# Mutating a minibinder against a bacterial DUF1398 protein

The target was a bacterial DUF1398 domain-containing protein.

Target sequence: MESKIVADAARATLDGSIPFSEVVRRLLETGVEYYHVDYVALQKTYYSASGEVIKTPIHYDDLPSVASEFNLEKLRAAIFDSQQNGQHYRDFTKRAMNAGVQGYIAFLRGKRVTYWGRGGDQHIEWFPGAKPQNA

Starting binder: DDDEEIEAIITLIRSLVAAIRRINGGDADLRLEDNKITVGDKVFDLDDLDDPDNLEDLLNALAEIIDDSGDIFLRDALDLLFALLERRRAQ

The predicted pose of the binder on its target:
Amino acid sequence: MESKIVADAARATLDGSIPFSEVVRRLLETGVEYYHVDYVALQKTYYSASGEVIKTPIHYDDLPSVASEFNLEKLRAAIFDSQQNGQHYRDFTKRAMNAGVQGYIAFLRGKRVTYWGRGGDQHIEWFPGAKPQNA
Amino acid sequence: DDDEEIEAIITLIRSLVAAIRRINGGDADLRLEDNKITVGDKVFDLDDLDDPDNLEDLLNALAEIIDDSGDIFLRDALDLLFALLERRRAQ
């Protein structure tokens, strides 16, 4: 019953939303609370709820410089294509960097991804159903 | 402990495979049955993953599927597994 209920909920999420919610649950089960993808340092850092930190380098060829100006519309287009059009992963990275994204943090317990520009501009992508409504 | 770490890795792999299959609608290119993962023509026994070379071969096979899907967050989860592999090789 429990596994079927979880599977049914995950299927409904995949049918109408990003598959990220299933990955989130699995990463949380391993103890990862949030992780940072840093396009300037070319590093991914995973943080557990227990305080453990795991780092790994980003090894992609032909990456552009991170643009100085943050372009939200370019970023949203790259996110949309990643979700809807089967964009290759390396293409997302290049497009985000060209849009001025210096990095992002996926807050698994906080149920959102926050992208930052070099000047402190930010864009929040909430997990499906997680965005707070105006109370 | 080394045994606890490999069990956590296998658990994450099972979960990652399940997530990929749900995205692909149960595509025949990836299966998890009888303690084995089948990727195309390749078969990986989960009991053999304590050997870092076997683990690396599995992760590389999964990377091809994940990169083609375009899912950036599945790739981020896979990169954690690669980081754990490198940590095991350094022990």

All structures and binding effects below were predicted rather than measured, so experiments might disagree.

## Mutant 1: A19L, R75E

Binder Ala19, in helix 1, grazed target Glu22 and Val23, while binder Arg75, in helix 3, rested on target Tyr89. The pair was predicted to be neutral and was not kept. Leu19 reached target Phe20, Val23, Val24 and Leu27, but the binder shifted and helix 3 lost hydrophobic contacts, perhaps cancelling the gain.

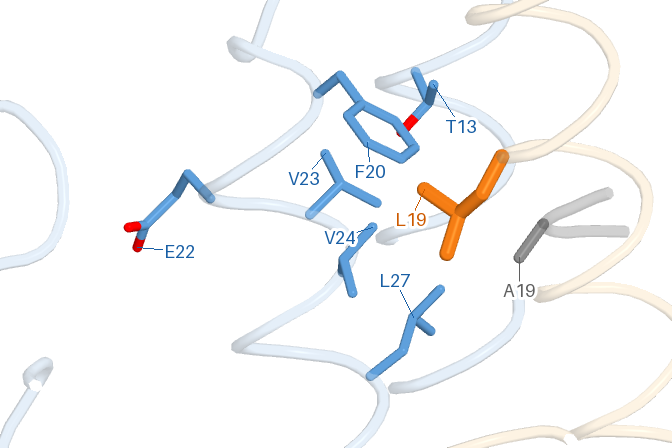
A19L (old side chain gray, new orange) near target Phe20, Val23, Val24 and Leu27 (blue). Only one of the repeated predictions is pictured each time, with dashes for its possible hydrogen bonds; the text goes by what most predictions agree on, which may be fewer bonds.

## Mutant 2: S15A, R75H

Binder Ser15, in helix 1, lay against target Arg26, and binder Arg75 against target Tyr89. Predicted affinity rose, making this the running best. Ala15 now met target Leu27, a plausible partner for a methyl group, and His75 kept the tyrosine contact. Either mutation could have been responsible.

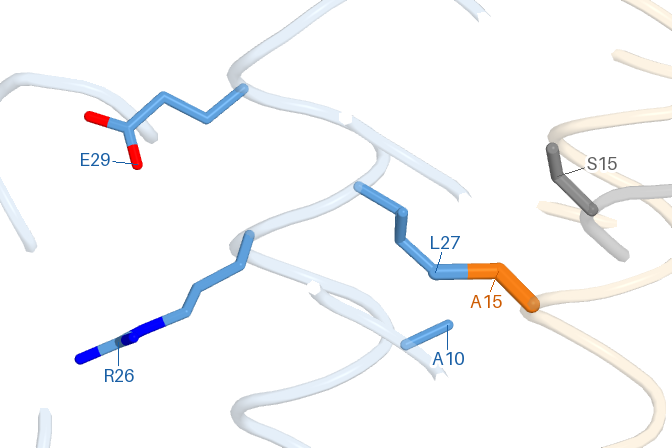
S15A beside target Arg26 and Leu27.

## Mutant 3: D68H, D79W

Binder Asp68, in the loop before helix 3, touched target His88, and binder Asp79 formed a salt bridge with target Lys44. Predicted affinity fell sharply. No reliable binding arrangement emerged, so blaming the lost charge pair or the tryptophan's bulk remained a guess.

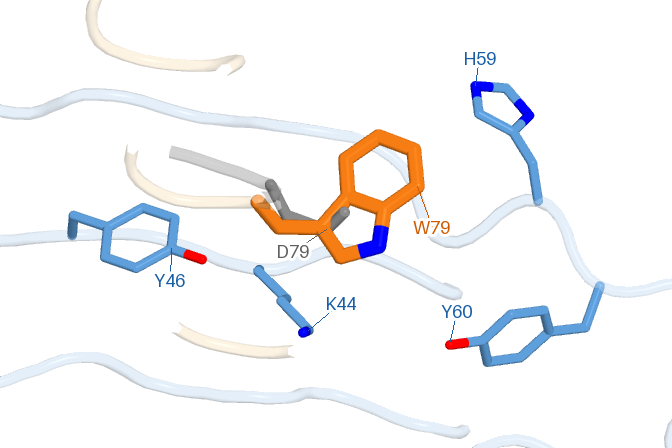
D79W with target Lys44, Tyr46 and Tyr60.

## Mutant 4: L12Q, D76E, A77R

Binder Leu12 and Ala77 both contacted target Leu28. Binder Asp76 hydrogen-bonded to target Tyr35, Tyr89 and Tyr104 and paired with target Lys44. The combination was predicted to be strongly deleterious, and the binder could not be placed with confidence. Plausibly, polar groups suited the leucine poorly, or the longer glutamate misaligned the hydrogen bonds.

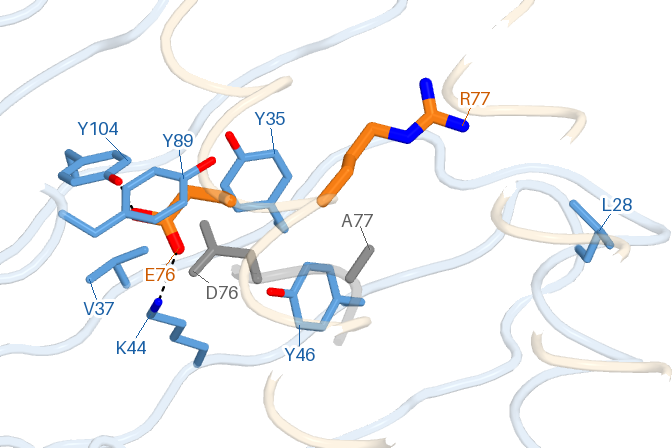
D76E and A77R among target Leu28, Tyr35, Lys44, Tyr89 and Tyr104.

## Mutant 5: T11S, R87Y

Binder Thr11 touched target Val6. Near the end of helix 3, Arg87 formed a salt bridge with target Glu52 and leaned on target Ile54. Predicted affinity dropped. Ser11 made no lasting contact, and in a shifted pose Tyr87 met target Phe20, Ser21 and Val24, suggesting that the salt bridge had helped position the helix.

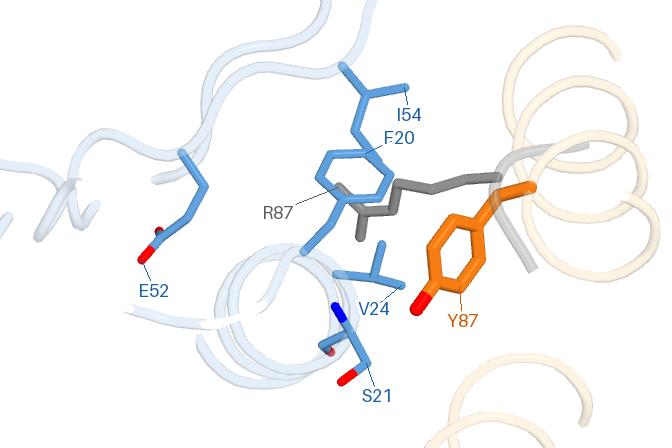
R87Y with target Phe20, Ser21, Val24, Glu52 and Ile54.

## Mutant 6: E7F, D67E

Binder Glu7 had no stable partner on the target, and Asp67, in binder helix 2, made a backbone hydrogen bond to target His88. Predicted affinity held level, and neither mutation was kept. Phe7 stayed unengaged and Glu67 retained the bond, which probably depended little on side-chain length.

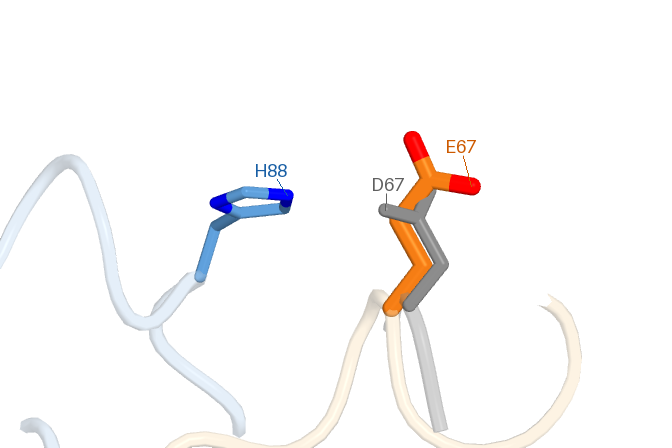
D67E next to target His88.

## Mutant 7: A8N, R22T, D68V

In the binder, Ala8 lacked a regular contact, Arg22 lay on target Phe20, and Asp68 touched target His88. The trio was predicted to be beneficial and became the running best. Val68 still met the histidine, while Asn8 and Thr22 made no consistent target contact, so the contacts did not explain the gain.

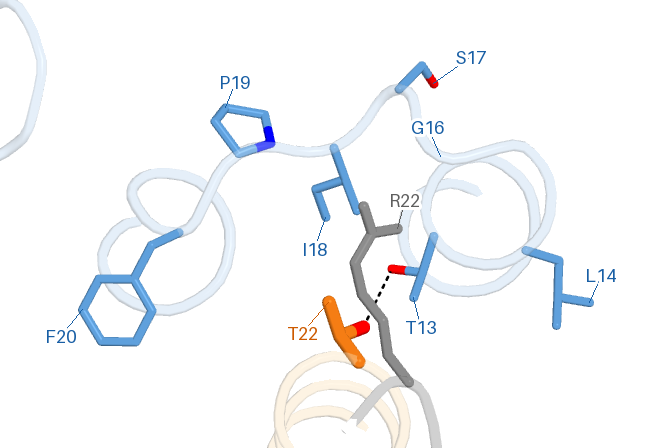
R22T near target Thr13, Leu14 and Phe20.

## Mutant 8: N8V, A19V

Binder Asn8 was unengaged, and Ala19 only brushed target Val23. The predicted effect was neutral, leaving the running best in place. Val8 reached target Thr30, and Val19 met target Pro19, Glu22 and Val23. As in mutant 1, extra packing along helix 1 brought no net benefit.

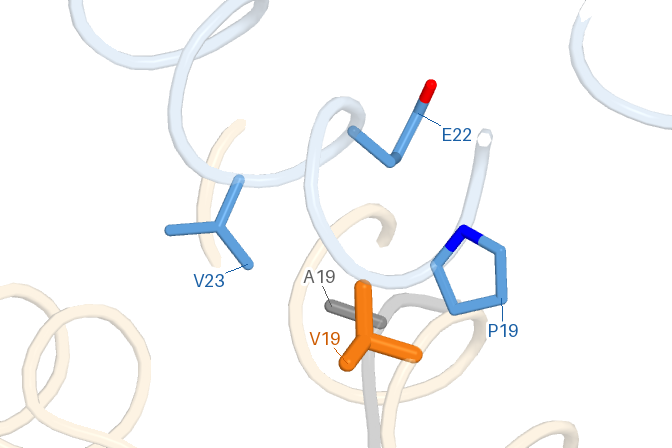
A19V beside target Pro19, Glu22 and Val23.

## Mutant 9: F73Y, L80F, L84K

Along binder helix 3, Phe73 contacted target Phe20, Val113 and Phe127, Leu80 sat on target Tyr46 and Ile54, and Leu84 skimmed that isoleucine. Predicted affinity fell. Tyr73 kept only target Val113, Phe80 met target Val32 and Tyr46, and Lys84 remained marginal. Reduced packing at binder position 73 may have contributed.

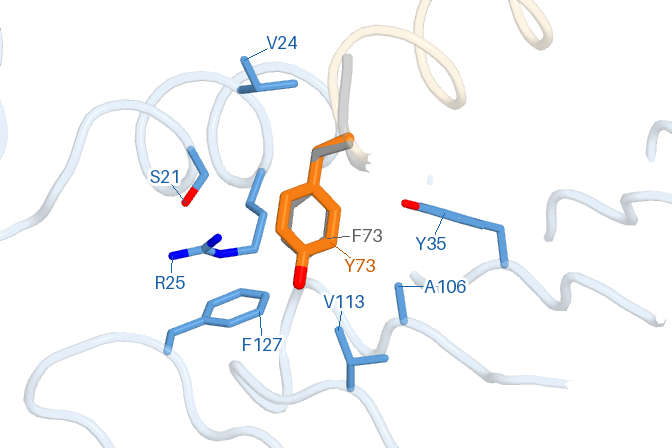
F73Y with target Val24, Tyr35, Val113 and Phe127.

## Mutant 10: A19S, F73Y, L80F

The same two aromatic mutations came with a change at binder Ala19, which grazed target Val23. Predicted affinity was essentially unchanged, and the running best stood. Ser19 remained peripheral, but Tyr73 retained the phenylalanine's partners and added target Val24, while Phe80 covered target Leu27, Val32, Tyr46 and Ile54. Tyrosine thus seemed tolerable when its ring stayed well packed.

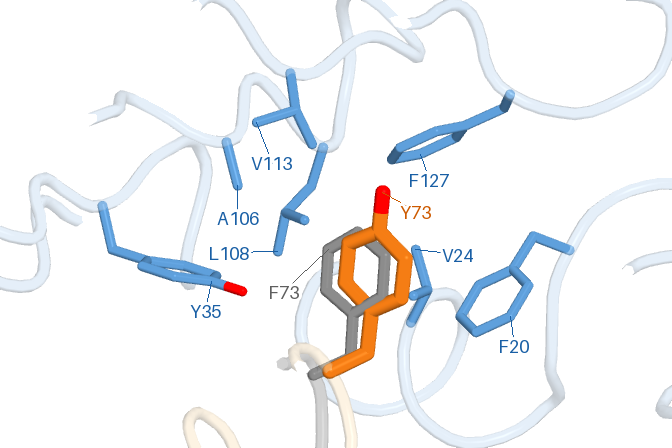
F73Y among target Phe20, Val24, Val113 and Phe127.

## Mutant 11: H75Y, D79M

Binder His75 rested on target Tyr89, and Asp79 paired with target Lys44. A large fall in predicted affinity followed. Tyr75 added target Tyr60, and Met79 still touched the lysine but could not form a salt bridge. Binder Ser69 also lost its backbone hydrogen bond with target Tyr89. These polar losses probably outweighed the added packing.

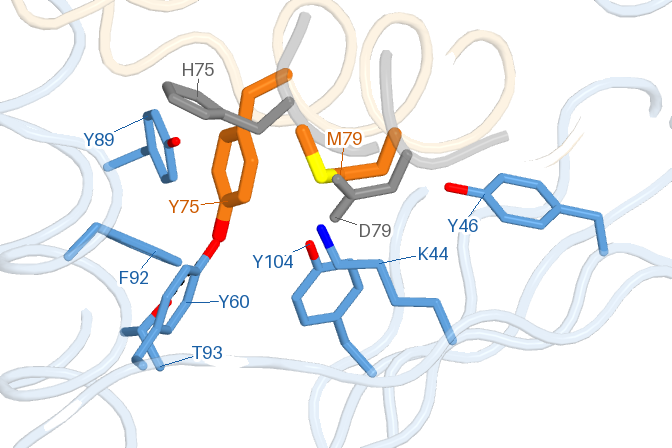
H75Y and D79M near target Lys44, Tyr60 and Tyr89.

## Mutant 12: A15L, A77T, R87F

Binder Ala15 and Ala77 touched target Arg26 and Leu27, respectively, and binder Arg87 paired with target Glu52. The set was predicted to be deleterious. Leu15 found target Val23 and Leu27, but Thr77 and Phe87 both disengaged. Losing the salt bridge was again a possible cause, as was putting a branched, polar residue in a small hydrophobic site.

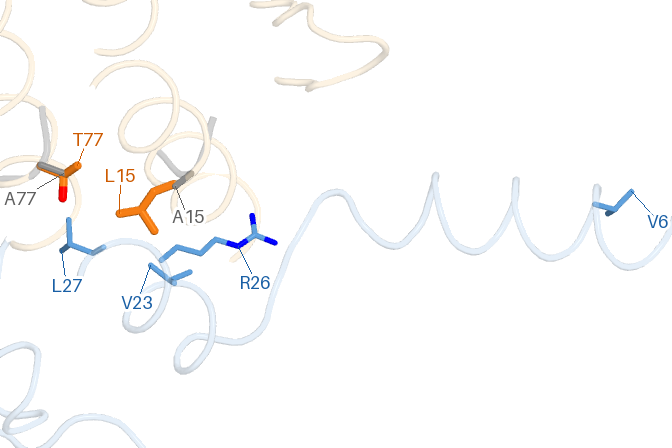
A15L and A77T with target Val23, Arg26 and Leu27.

## Mutant 13: F73H, A83S

Binder Phe73 sat among target Phe20, Val113 and Phe127, and Ala83 lay against target Thr56. Predicted affinity dropped steeply. His73 gained a hydrogen bond to target Tyr35 but lost target Val113, and Ser83 made only glancing contacts. The new bond probably could not repay the cost of burying a polar ring.

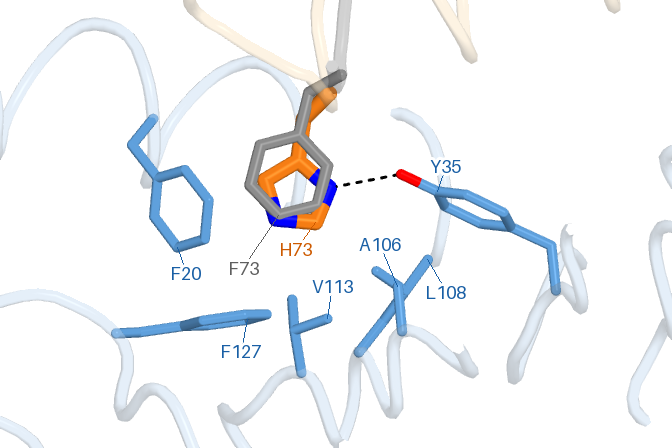
F73H among target Phe20, Tyr35, Val113 and Phe127.

## Mutant 14: A15F, F73R

Binder Ala15 contacted target Arg26, while Phe73 occupied the target's hydrophobic patch around Val113. The predicted effect was severely deleterious. Phe15 added target Val6 and Leu27, but Arg73 kept only target Phe20, and the binder loop lost backbone hydrogen bonds to target Gln87 and Tyr89. A charged side chain likely suited that patch poorly.

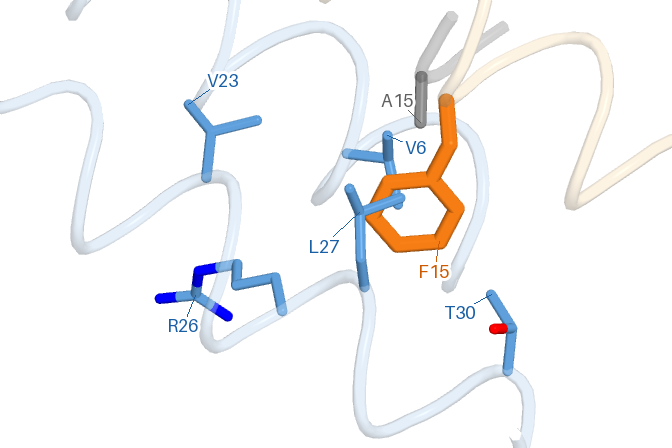
A15F beside target Val6, Arg26 and Leu27.

## Mutant 15: N8A, V68F, H75G

In the binder, Asn8 had no steady partner, Val68 touched target His88, and His75 touched target Tyr89. Predicted affinity declined. All three replacements merely skimmed the target, and binder Ser69 lost its backbone bond. Phenylalanine may have fitted the loop poorly, or glycine may have loosened helix 3.

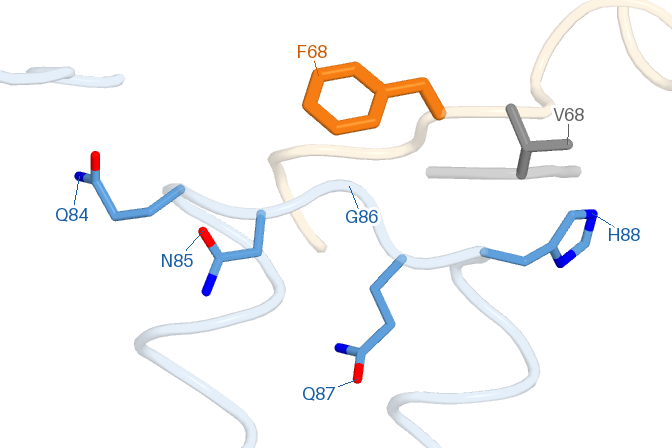
V68F near target Gly86, Gln87 and His88.

## Mutant 16: A15D, V68L, L80I

Binder Ala15 lay on target Arg26, Val68 on target His88, and Leu80 on target Tyr46 and Ile54. Together the mutations were predicted to be highly deleterious. Asp15 formed a salt bridge with the arginine but sat near the like charge of target Glu29. Leu68 made only faint contact, and Ile80 lost target Ile54 and the backbone bond to target Tyr46. Repulsion and poorer fit could both have mattered.

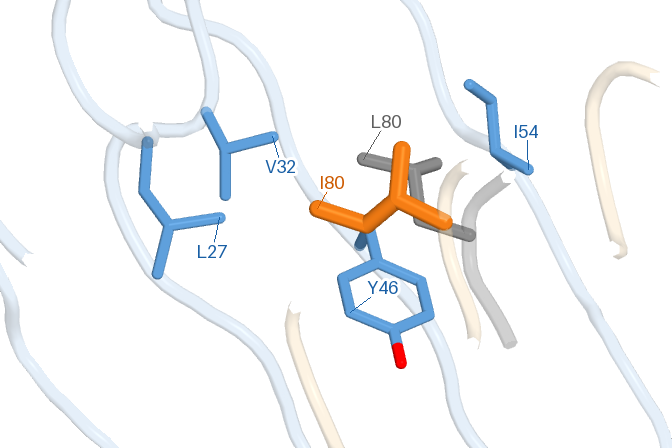
L80I with target Val32, Tyr46 and Ile54.

## Mutant 17: N8V, R21Y, D71Y

Binder Asn8 and Arg21 made no sustained target contact, and Asp71, in the binder loop, brushed target Tyr89. Predicted affinity went down. Val8 met target Thr30, Tyr21 stayed free, and Tyr71 hydrogen-bonded to the backbone of target Gln83. These added contacts left the decline unexplained.

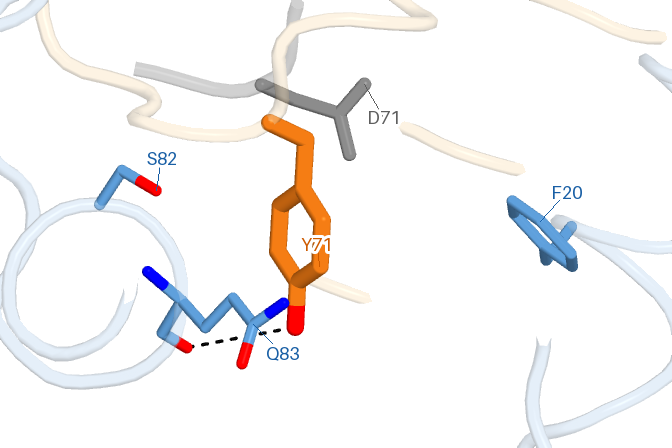
D71Y near target Phe20, Ser82 and Gln83.

## Mutant 18: L12F, L80F

Binder Leu12 touched target Leu27, and Leu80 rested on target Tyr46 and Ile54. Predicted affinity rose, giving a new running best. Phe12 spanned target Leu27 and Leu28, while Phe80 kept the old contacts and added target Leu28, Gly31 and Val32. The rings probably covered this hydrophobic surface more fully. L80F had brought no net gain in mutants 9 and 10, so its value may have depended on its companions.

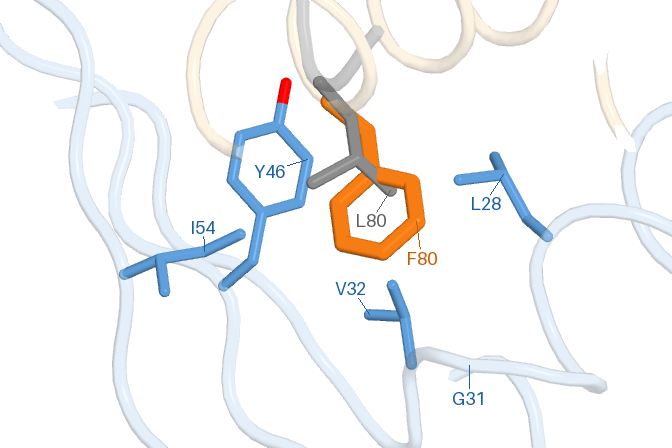
L80F among target Leu28, Gly31, Val32, Tyr46 and Ile54.

## Mutant 19: F73L, A77I

Binder Phe73 now contacted target Val24, Arg25, Val113 and Phe127, and Ala77 touched target Leu28. Predicted affinity fell heavily. Leu73 met only target Tyr35 and Phe127. Ile77 added target Val24, but binder Phe80 lost target Leu28 and Gly31. The leucine may have underfilled its site while the isoleucine crowded Phe80.

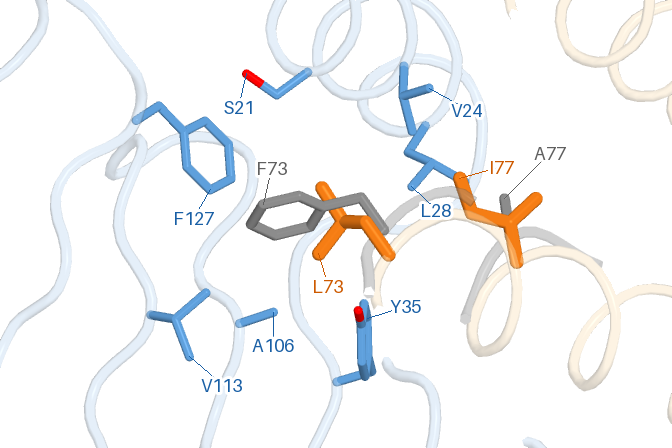
F73L and A77I with target Val24, Leu28, Tyr35 and Phe127.

## The final design and what the predictions favored

Mutant 18 was the overall best, carrying A8N, L12F, S15A, R22T, D68V, R75H and L80F. Its predicted affinity was far above that of the start, and its interface was modelled confidently.

Final binder: DDDEEIENIITFIRALVAAIRTINGGDADLRLEDNKITVGDKVFDLDDLDDPDNLEDLLNALAEIIDVSGDIFLHDALDFLFALLERRRAQ

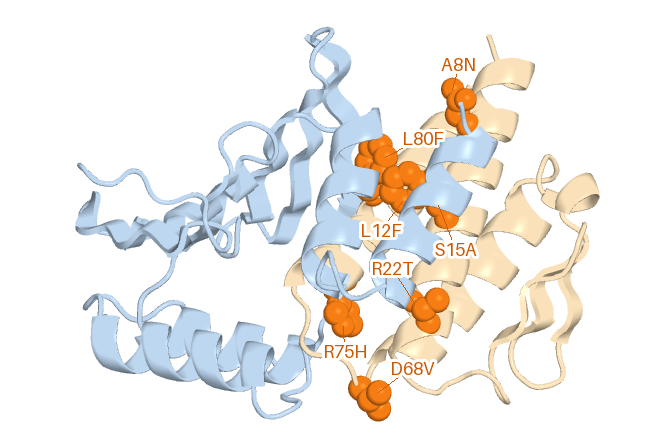
The final complex, with the target pale blue, the binder pale orange and the mutated side chains as orange spheres.

Binder helix 3 carried most of the interface. Because mutations always came in groups, the preferences at single positions were inferences. The predictions favored phenylalanine at binder position 73, against target Val113 and Phe127, and at binder positions 12 and 80 together, around target Leu28. Small alanines suited binder positions 15, 77 and 83.

They also favored three charged binder residues: Asp76 among the target's tyrosines and Lys44, Asp79 beside that lysine, and Arg87 opposite target Glu52. Binder Val68 and His75 suited target His88 and Tyr89, and every mutant that lost the nearby backbone bond from binder Ser69 fell in predicted affinity.

The changes to avoid, on these predictions, were trading salt bridges for hydrophobic bulk, enlarging the binder's alanines at 15, 77 and 83, and replacing its Phe73 with histidine, arginine or leucine.